# Fitting an antibody to a plasmid stabilization protein

A surface that mixes oily side chains with charged ones poses an awkward problem: a binder has to cover the nonpolar parts without leaving polar groups cut off from water and unpaired. This site, on a plasmid stabilization system protein from Flavobacteriales, spread that mixture over helices and a short strand. Every structure and binding effect described here was predicted by a model, and none was measured.

Target sequence: MIYNLIIRDKAVFEIEDAFEFYESKTKGLGSRFLKIVHLYLYKIRKNPGYFPLKKDKIREAYIRKFPFIILYEIFNNTIVVYAVFHTSRDPQKK

Starting antibody Fv: VH: QITLKESGPTLVKPTQTLTLTCTFSGFSLSTSDLRVSWIRQPPGKALEWLASIFQSGSKLYNPSLKSRLTVTKDTSKNQVVLTMTNMDPVDTATYYCARSENLQLAYWGQGTLVTVSS VL: DIQMTQSPSSLSTSVGDRVTITCRASQDIYFWFAWYQQKPGKAPKLLIYDAVTLQSGVASRFSGSGSGTDFTFTISSLQPEDVATYFCQQNYTYPLTFGQGTKLEIK

Structure prediction before any mutation:
């Protein structure tokens, strides 16, 4: 079964802003961050039910090597990624 | 319908600065979330990504060209502008602007051929 | 930088034939991969993204497969309007990079 992956614009901006932040700190660090985010999105697309439910139907994937969380939801054959944000900005604090 | 159109000079002399403008229709830079990339294609050769500008104003440049490139946006004019300094004949190419959708370069302008010669 | 190498560089075949074009990435890019069509004098057109997902409005005779480093683009039954150059692109990491293209012609 192949899921469609839709990444909301907020999540795309969060990924790219974090990329620029890390790359500004150390050459190549932004690229490592992006590669790991892409790996987790790949895992989510392959097995969307793997990561735990946080609230209602929203799931949380923690990126262990970087302090970021991917929030997503499954709709039939589509996965919608809502956010990719720093753990210090935990959605529960919103 | 979303459209993009590149405009600027078609002939530039070596060492001059190229300024290209991408003008958008069918959406507004002030109200739409959008990422714009500049890509070029030398005649008969592969496409080369130059730069991207994000809604936040953050910018990324191809590392091989970073010292020569500047990208800015003007939301009041619905435009994104690319500036490339110290042009050389090897920079002769068709220059495209493209808008991303879902991480993909989904909408492309028609392109503008820029020839660099003395 | 991730290099994208296409094969073949050109292809000449008949209307109705099955067309296959391959692209190899210099490192694992999982599914962060797209196929584009470019007709002479025209801008590139996105056909397939995420390796296998057909862009909206693109004919069903076009398909993509593969993941990791080896990717395949297929036209199930070639049509006259499919004369173009086809190229691949990775969006796994920056800089974004493209294959050199495959020029498709009809005999």
């Amino acid at each position: 079964m192949i899921y469609n992956l839709i990444i909301r614009d907020k999540a795309v901006f969060e990924i790219e802003d974090a990329f620029e932040f890390y790359e500004s700190k150390t050459k190549g660090l932004g690229s490592r961050f992006l590669k790991i985010v892409h790996l987790y999105l790949y895992k989510i697309r392959k097995n969307p039910g793997y990561f735990p439910l946080k609230k209602d139907k929203i799931r949380e994937a923690y990126i262990r090597k970087f302090p970021f969380i991917i929030l997503y939801e499954i709709f039939n054959n589509t996965i919608v990624v809502y956010a990719v944000f720093h753990t210090s900005r935990d959605p529960q604090k919103k | 319908q979303i459209t993009l159109k590149e405009s600027g000079p078609t002939l530039v002399k070596p060492t001059q600065t190229l300024t290209l403008t991408c003008t958008f229709s069918g959406f507004s830079l002030s109200t739409s979330d959008l990422r714009v990339s500049w890509i070029r294609q030398p005649p008969g050769k592969a496409l080369e990504w130059l730069a991207s500008i994000f809604q936040s104003g953050s910018k990324l440049y191809n590392p091989s060209l970073k010292s020569r490139l500047t990208v800015t946006k003007d939301t009041s004019k619905n435009q994104v502008v690319l500036t490339m300094t110290n042009m050389d004949p090897v920079d002769t190419a068709t220059y495209y602007c493209a808008r991303s959708e879902n991480l993909q370069l989904a909408y492309w302008g028609q392109g503008t051929l820029v020839t660099v010669s003395s | 930088d991730i290099q994208m190498t296409q094969s073949p560089s050109s292809l000449s075949t008949s209307v109705g034939d099955r067309v296959t074009i391959t692209c190899r990435a210099s490192q694992d890019i999982y599914f962060w991969f797209a196929w584009y069509q470019q007709k002479p004098g025209k801008a590139p057109k996105l056909l397939i993204y995420d390796a296998v997902t057909l862009q909206s409005g693109v004919a069903s005779r076009f398909s993509g497969s593969g993941s990791g480093t080896d990717f395949t683009f297929t036209i199930s039954s070639l049509q006259p309007e499919d004369v173009a150059t086809y190229f691949c692109q990775q969006n796994y990491t920056y800089p974004l990079t493209f294959g050199q293209g495959t020029k498709l012609e009809i005999k």

Antibody residues are marked HC (heavy chain) or LC (light chain), and unmarked residues belong to the target. Numbering runs sequentially along each chain. In each round, a script made a mutation in the best design so far.

1. The HC F54D variant was examined for binding, and the prediction was a large loss relative to the starting design. In CDR-H2, the phenylalanine had rested against E16, whereas the variant could not be placed reliably on the target. Aspartate probably both removed that packing and brought a negative charge up to an acidic neighbor.

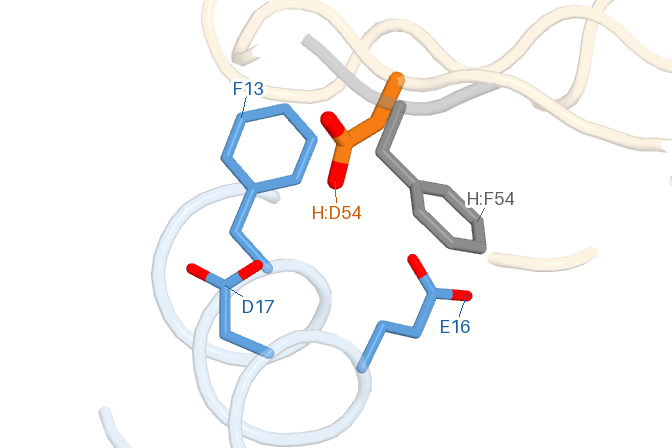
HC F54D laid onto the earlier pose near F13, E16 and D17, with the old side chain gray, the new one orange and target residues blue. Each close-up shows one of several predicted models, with close polar atoms joined by dashes; a bond that most other predictions lack is treated as absent in the text.

2. The LC W32Q variant seemed, in the model, to bind about as strongly as the starting design, and was not kept. This CDR-L1 tryptophan had touched H38 and L41 and hydrogen-bonded to the H38 backbone. Glutamine lost L41 but still touched and hydrogen-bonded to H38. New contacts from LC Y30 to H38 and LC F31 to I2 may have compensated.

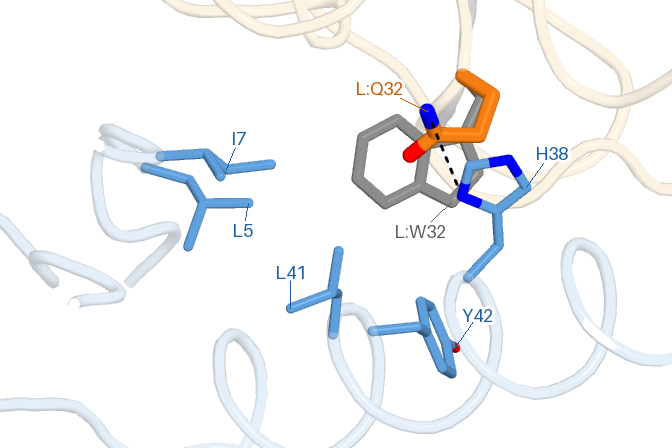
LC W32Q beside H38, L41 and Y42.

3. Once HC R35M was introduced, the antibody became a much weaker predicted binder. The CDR-H1 arginine had lain against E16 and formed a salt bridge with it. Methionine is long and flexible but uncharged, so the missing ion pair was a likely cause, though there was no dependable pose to inspect.

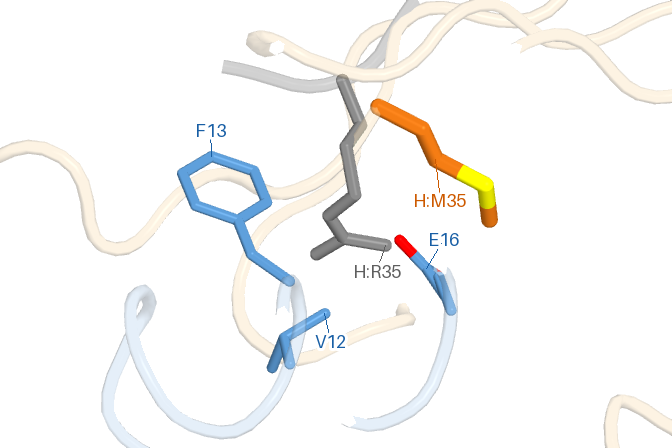
HC R35M laid onto the earlier pose near V12, F13 and E16.

4. Consider HC R35Y. Its predicted affinity was sharply lowered relative to the starting design. Again the binding geometry was uncertain. Tyrosine can donate a hydrogen bond, but that was apparently no substitute for a positive charge beside E16.

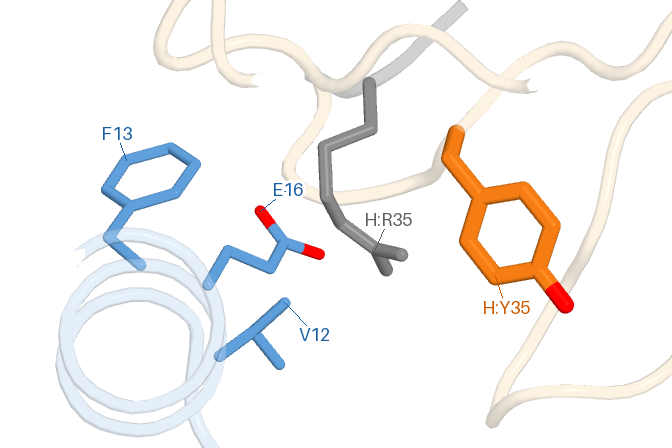
HC R35Y near V12, F13 and E16.

5. HC S56L was predicted to be neutral for binding. In CDR-H2, it traded a hydrogen bond to D17 for packing against F13 and D17. HC S58 gained a backbone hydrogen bond with E20, while LC Y94 lost contact with F19. These changes seemed to cancel, and serine stayed.

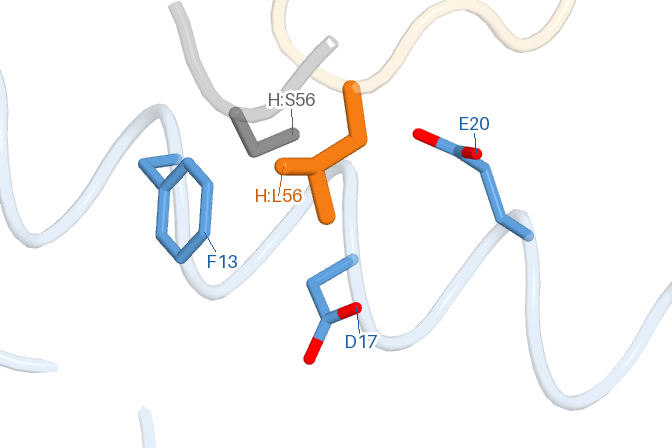
HC S56L beside F13, D17 and E20.

6. When binding was computed for LC V52L, the result was parity with the starting design. The CDR-L2 valine had only grazed I2 and R45, and the longer leucine settled against both. The extra contact brought no clear benefit, so the mutation was dropped.

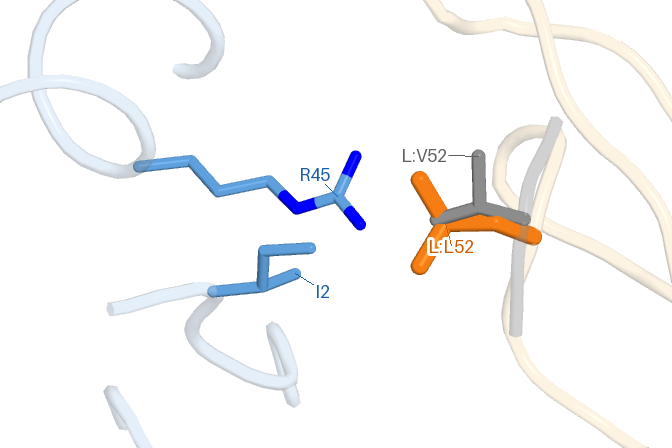
LC V52L next to I2 and R45.

7. The LC Y94E variant appeared in the model to bind less strongly than the starting design. The CDR-L3 tyrosine had hydrogen-bonded to E16 and leaned on F19 and L34, while glutamate found no lasting partner. The HC R35 salt bridge to E16 also vanished, HC L34 replaced HC L103 against V12, and HC K66 approached the similarly charged K27. An acid probably suited neither the nonpolar patch nor E16.

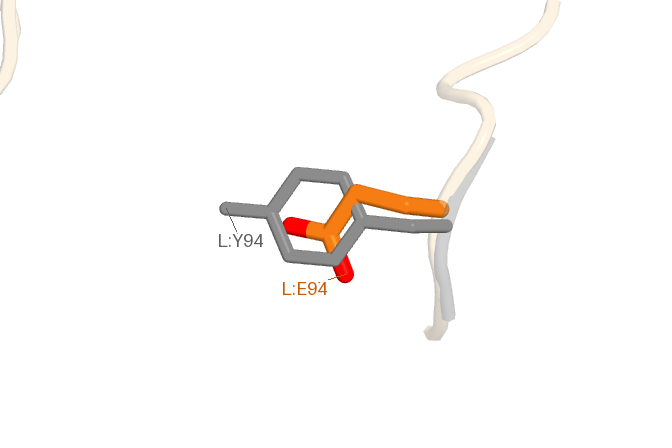
LC Y94E with the old binder laid onto the new pose and no target residue close enough to draw.

8. With HC N102Q in place, the antibody became a tighter predicted binder. The CDR-H3 asparagine had hydrogen-bonded to the target strand's backbone at L5 and I7. Glutamine kept only the I7 bond but also packed against I6 and I7. Its extra methylene may have allowed a better fit along the strand. This became the best design so far.

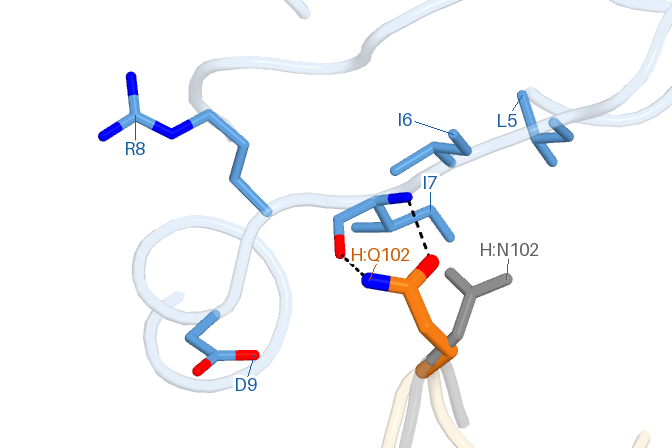
HC N102Q alongside L5, I6 and I7.

9. Take LC D50E. Relative to the best design so far, its computed affinity was raised. This CDR-L2 position kept its charge and its backbone hydrogen bond with R45, and now reached L5. Elsewhere, LC T53 gained a hydrogen bond to N4 and HC D33 met F13. The longer reach plausibly helped, and the mutation was carried forward with HC N102Q.

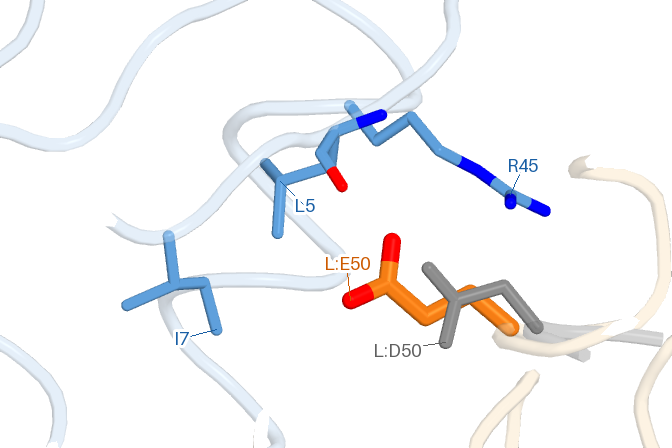
LC D50E near L5, I7 and R45.

10. LC T53I was unfavorable for predicted binding. The CDR-L2 threonine had touched and hydrogen-bonded to N4, whereas isoleucine merely brushed I2, Y3, N4 and R45. LC E50 left L5 and formed a salt bridge with R45, and HC F54 lost F19 and E20. Removing the hydroxyl may have loosened the hold on the strand.

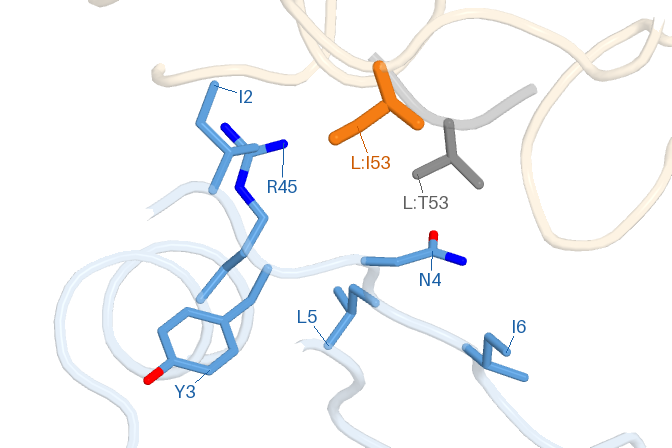
LC T53I near I2, Y3, N4 and R45.

11. HC R35Y was examined again, now in the updated design, and the result was a large predicted loss of binding. This time tyrosine could be seen lying against E16, without arginine's salt bridge. HC Q102 also let go of I7, and LC T53 lost its bond to N4. Simply touching E16 appeared insufficient.

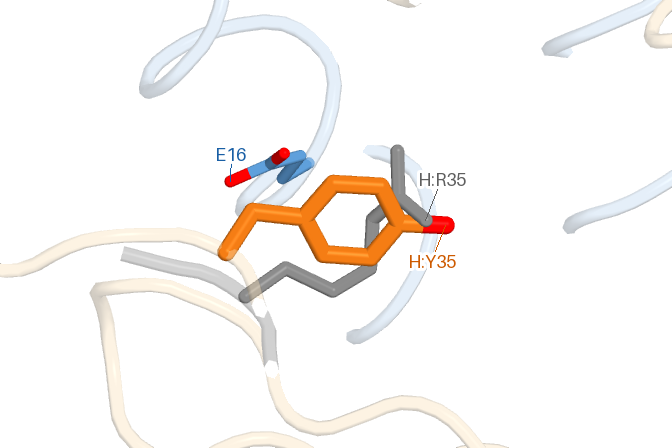
HC R35Y beside E16.

12. The model suggested that LC E50K bound less strongly than the best design so far. Lysine preserved the L5 contact and the backbone bond with R45, but the links from HC D33 to F13 and LC T53 to N4 disappeared. A positive charge near R45 may have offset the benefit of a long side chain.

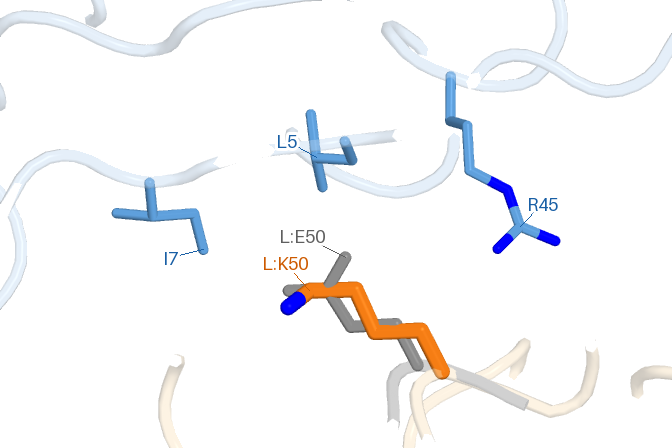
LC E50K near L5, I7 and R45.

13. Once LC F31L was introduced, predicted binding became far weaker. The CDR-L1 phenylalanine had nestled among L5, L41, Y42 and R45. Leucine held the last two and picked up I2, but lost L5 and L41, and the bond from LC T53 to N4 broke. The broad ring seemed better at spanning strand and helix.

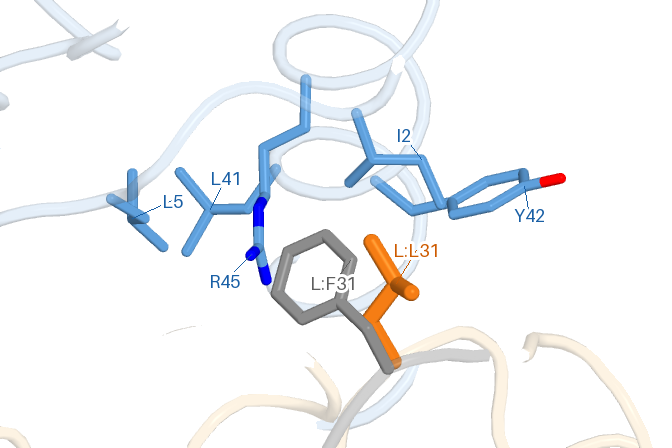
LC F31L among I2, L5, L41, Y42 and R45.

14. Consider HC L103F. Its modelled affinity rose above that of the best design so far. The CDR-H3 leucine had contacted I7, V12 and E16, while phenylalanine lay against I7 and I15, nonpolar partners that probably suited the larger ring. HC R35 gained contact with F13 and HC Q55 a backbone hydrogen bond with E16, although some other contacts, including the bond from LC T53 to N4, were lost. The mutation was kept.

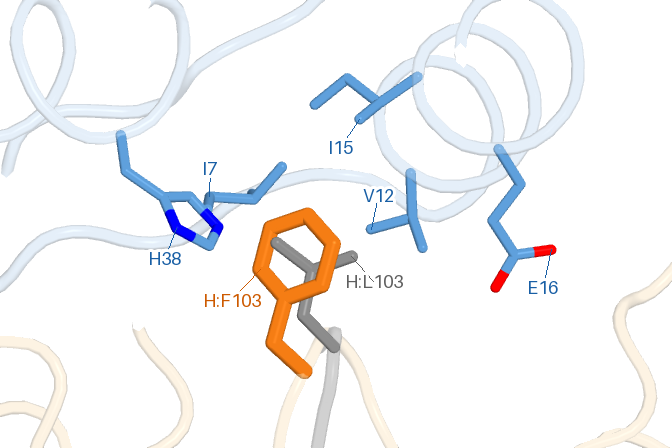
HC L103F among I7, V12, I15 and E16.

15. LC W32T was predicted to be highly unfavorable for binding. Threonine still touched H38 but gave up L41 and the hydrogen bond to the H38 backbone, and neighboring LC F31 lost L5. The small side chain probably could not fill the space left by the indole, and new heavy-chain contacts did not make up for it.

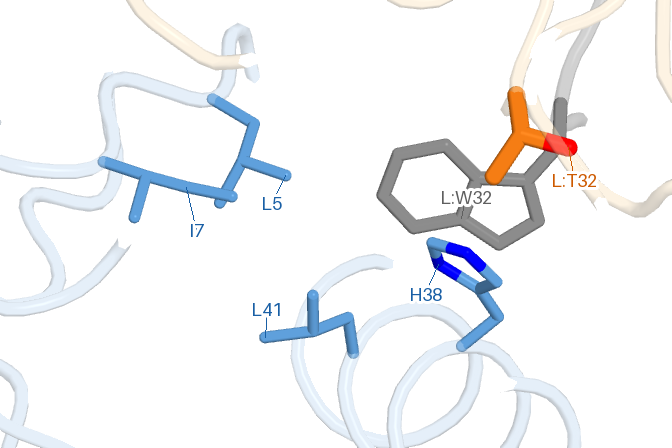
LC W32T near L5, H38 and L41.

16. Binding was computed for LC W32N, and the result was a large loss against the best design so far. Asparagine touched and hydrogen-bonded to H38 but missed L41, and HC Q102 no longer packed against I7. Glutamine had made similar contacts without penalty in round 2, so either its extra length or the earlier design around it may have mattered.

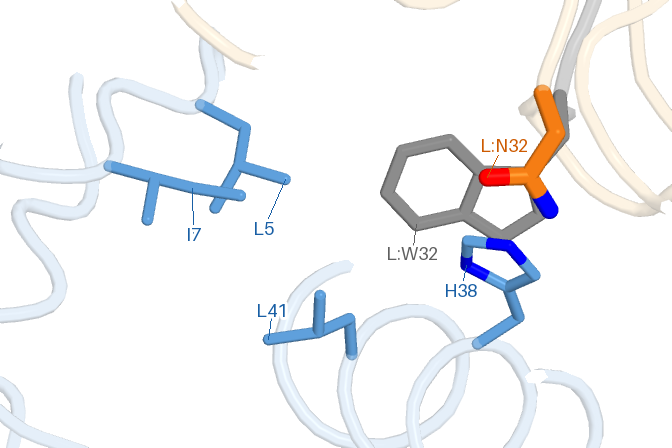
LC W32N near I7, H38 and L41.

17. The LC F31R variant seemed, by prediction, to bind far less strongly than the best design so far. Arginine retained Y42 but lost L5, L41 and R45, while LC E50 swapped L5 for a salt bridge with R45. A positive charge was probably a poor match for a largely nonpolar patch bordered by another arginine.

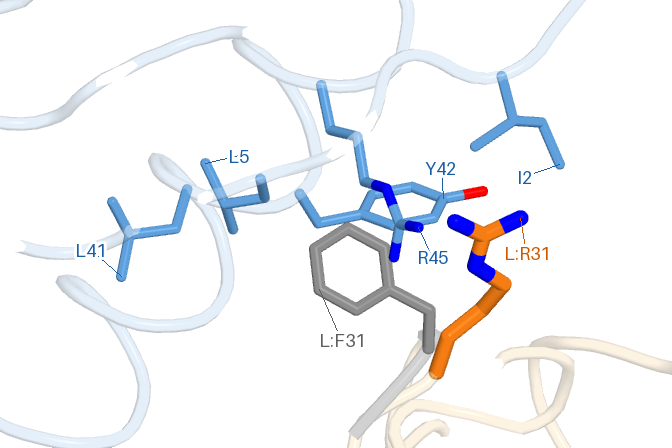
LC F31R among L5, L41, Y42 and R45.

18. With LC W32H introduced, the antibody became a much weaker binder in the model. Histidine reproduced tryptophan's packing against H38 and L41 and its bond to the H38 backbone. HC Q55 lost its backbone bond with E16, while HC D33 and HC R35 gained contacts. These changes did not readily explain so large a loss.

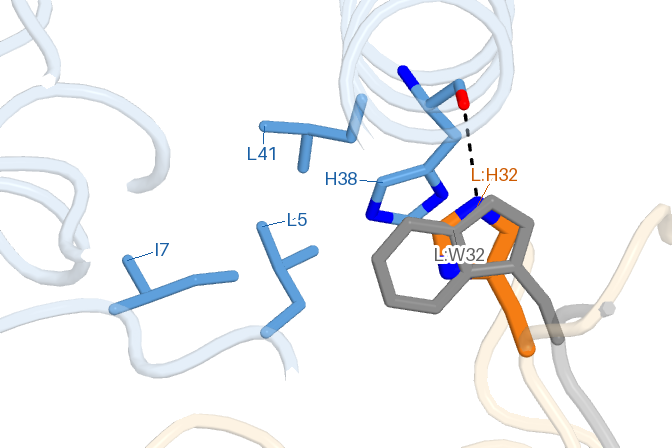
LC W32H beside H38 and L41.

The best design overall was HC N102Q + LC D50E + HC L103F. It was predicted to bind far better than the starting antibody, with a confidently modelled interface.

Final sequence: VH: QITLKESGPTLVKPTQTLTLTCTFSGFSLSTSDLRVSWIRQPPGKALEWLASIFQSGSKLYNPSLKSRLTVTKDTSKNQVVLTMTNMDPVDTATYYCARSEQFQLAYWGQGTLVTVSS VL: DIQMTQSPSSLSTSVGDRVTITCRASQDIYFWFAWYQQKPGKAPKLLIYEAVTLQSGVASRFSGSGSGTDFTFTISSLQPEDVATYFCQQNYTYPLTFGQGTKLEIK

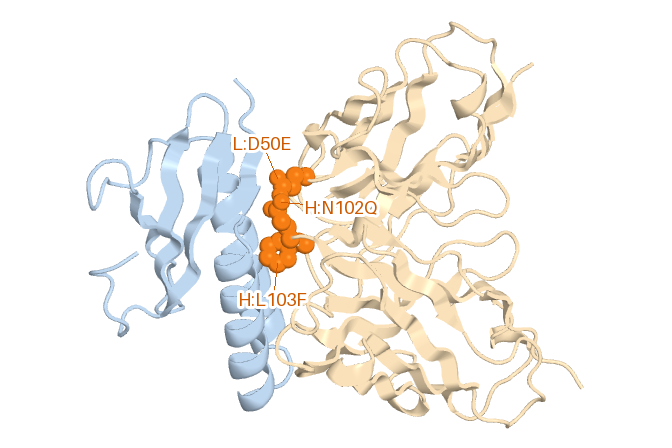
The final complex, with the target pale blue, the antibody pale orange and the mutated side chains as orange spheres.

On the target's acidic helix, the predictions favored arginine at HC 35 to pair with E16, and aromatic rings at HC 54 and LC 94 around F19. On the other helix, they favored phenylalanine at LC 31, bridging L41 and Y42 to the strand's L5, and tryptophan at LC 32 against H38 and L41. The gains came from modest enlargements beside the strand that preserved each side chain's character: glutamine at HC 102 for the I7 backbone, glutamate at LC 50 for L5, and phenylalanine at HC 103 for I7 and I15.

The predictions argued against removing the charge at HC 35, putting acids near E16 or positive charges near R45, and replacing the polar threonine at LC 53 with isoleucine. They also disfavored shrinking the rings at LC 31 and LC 32, where only glutamine at LC 32, in the starting design, broke even.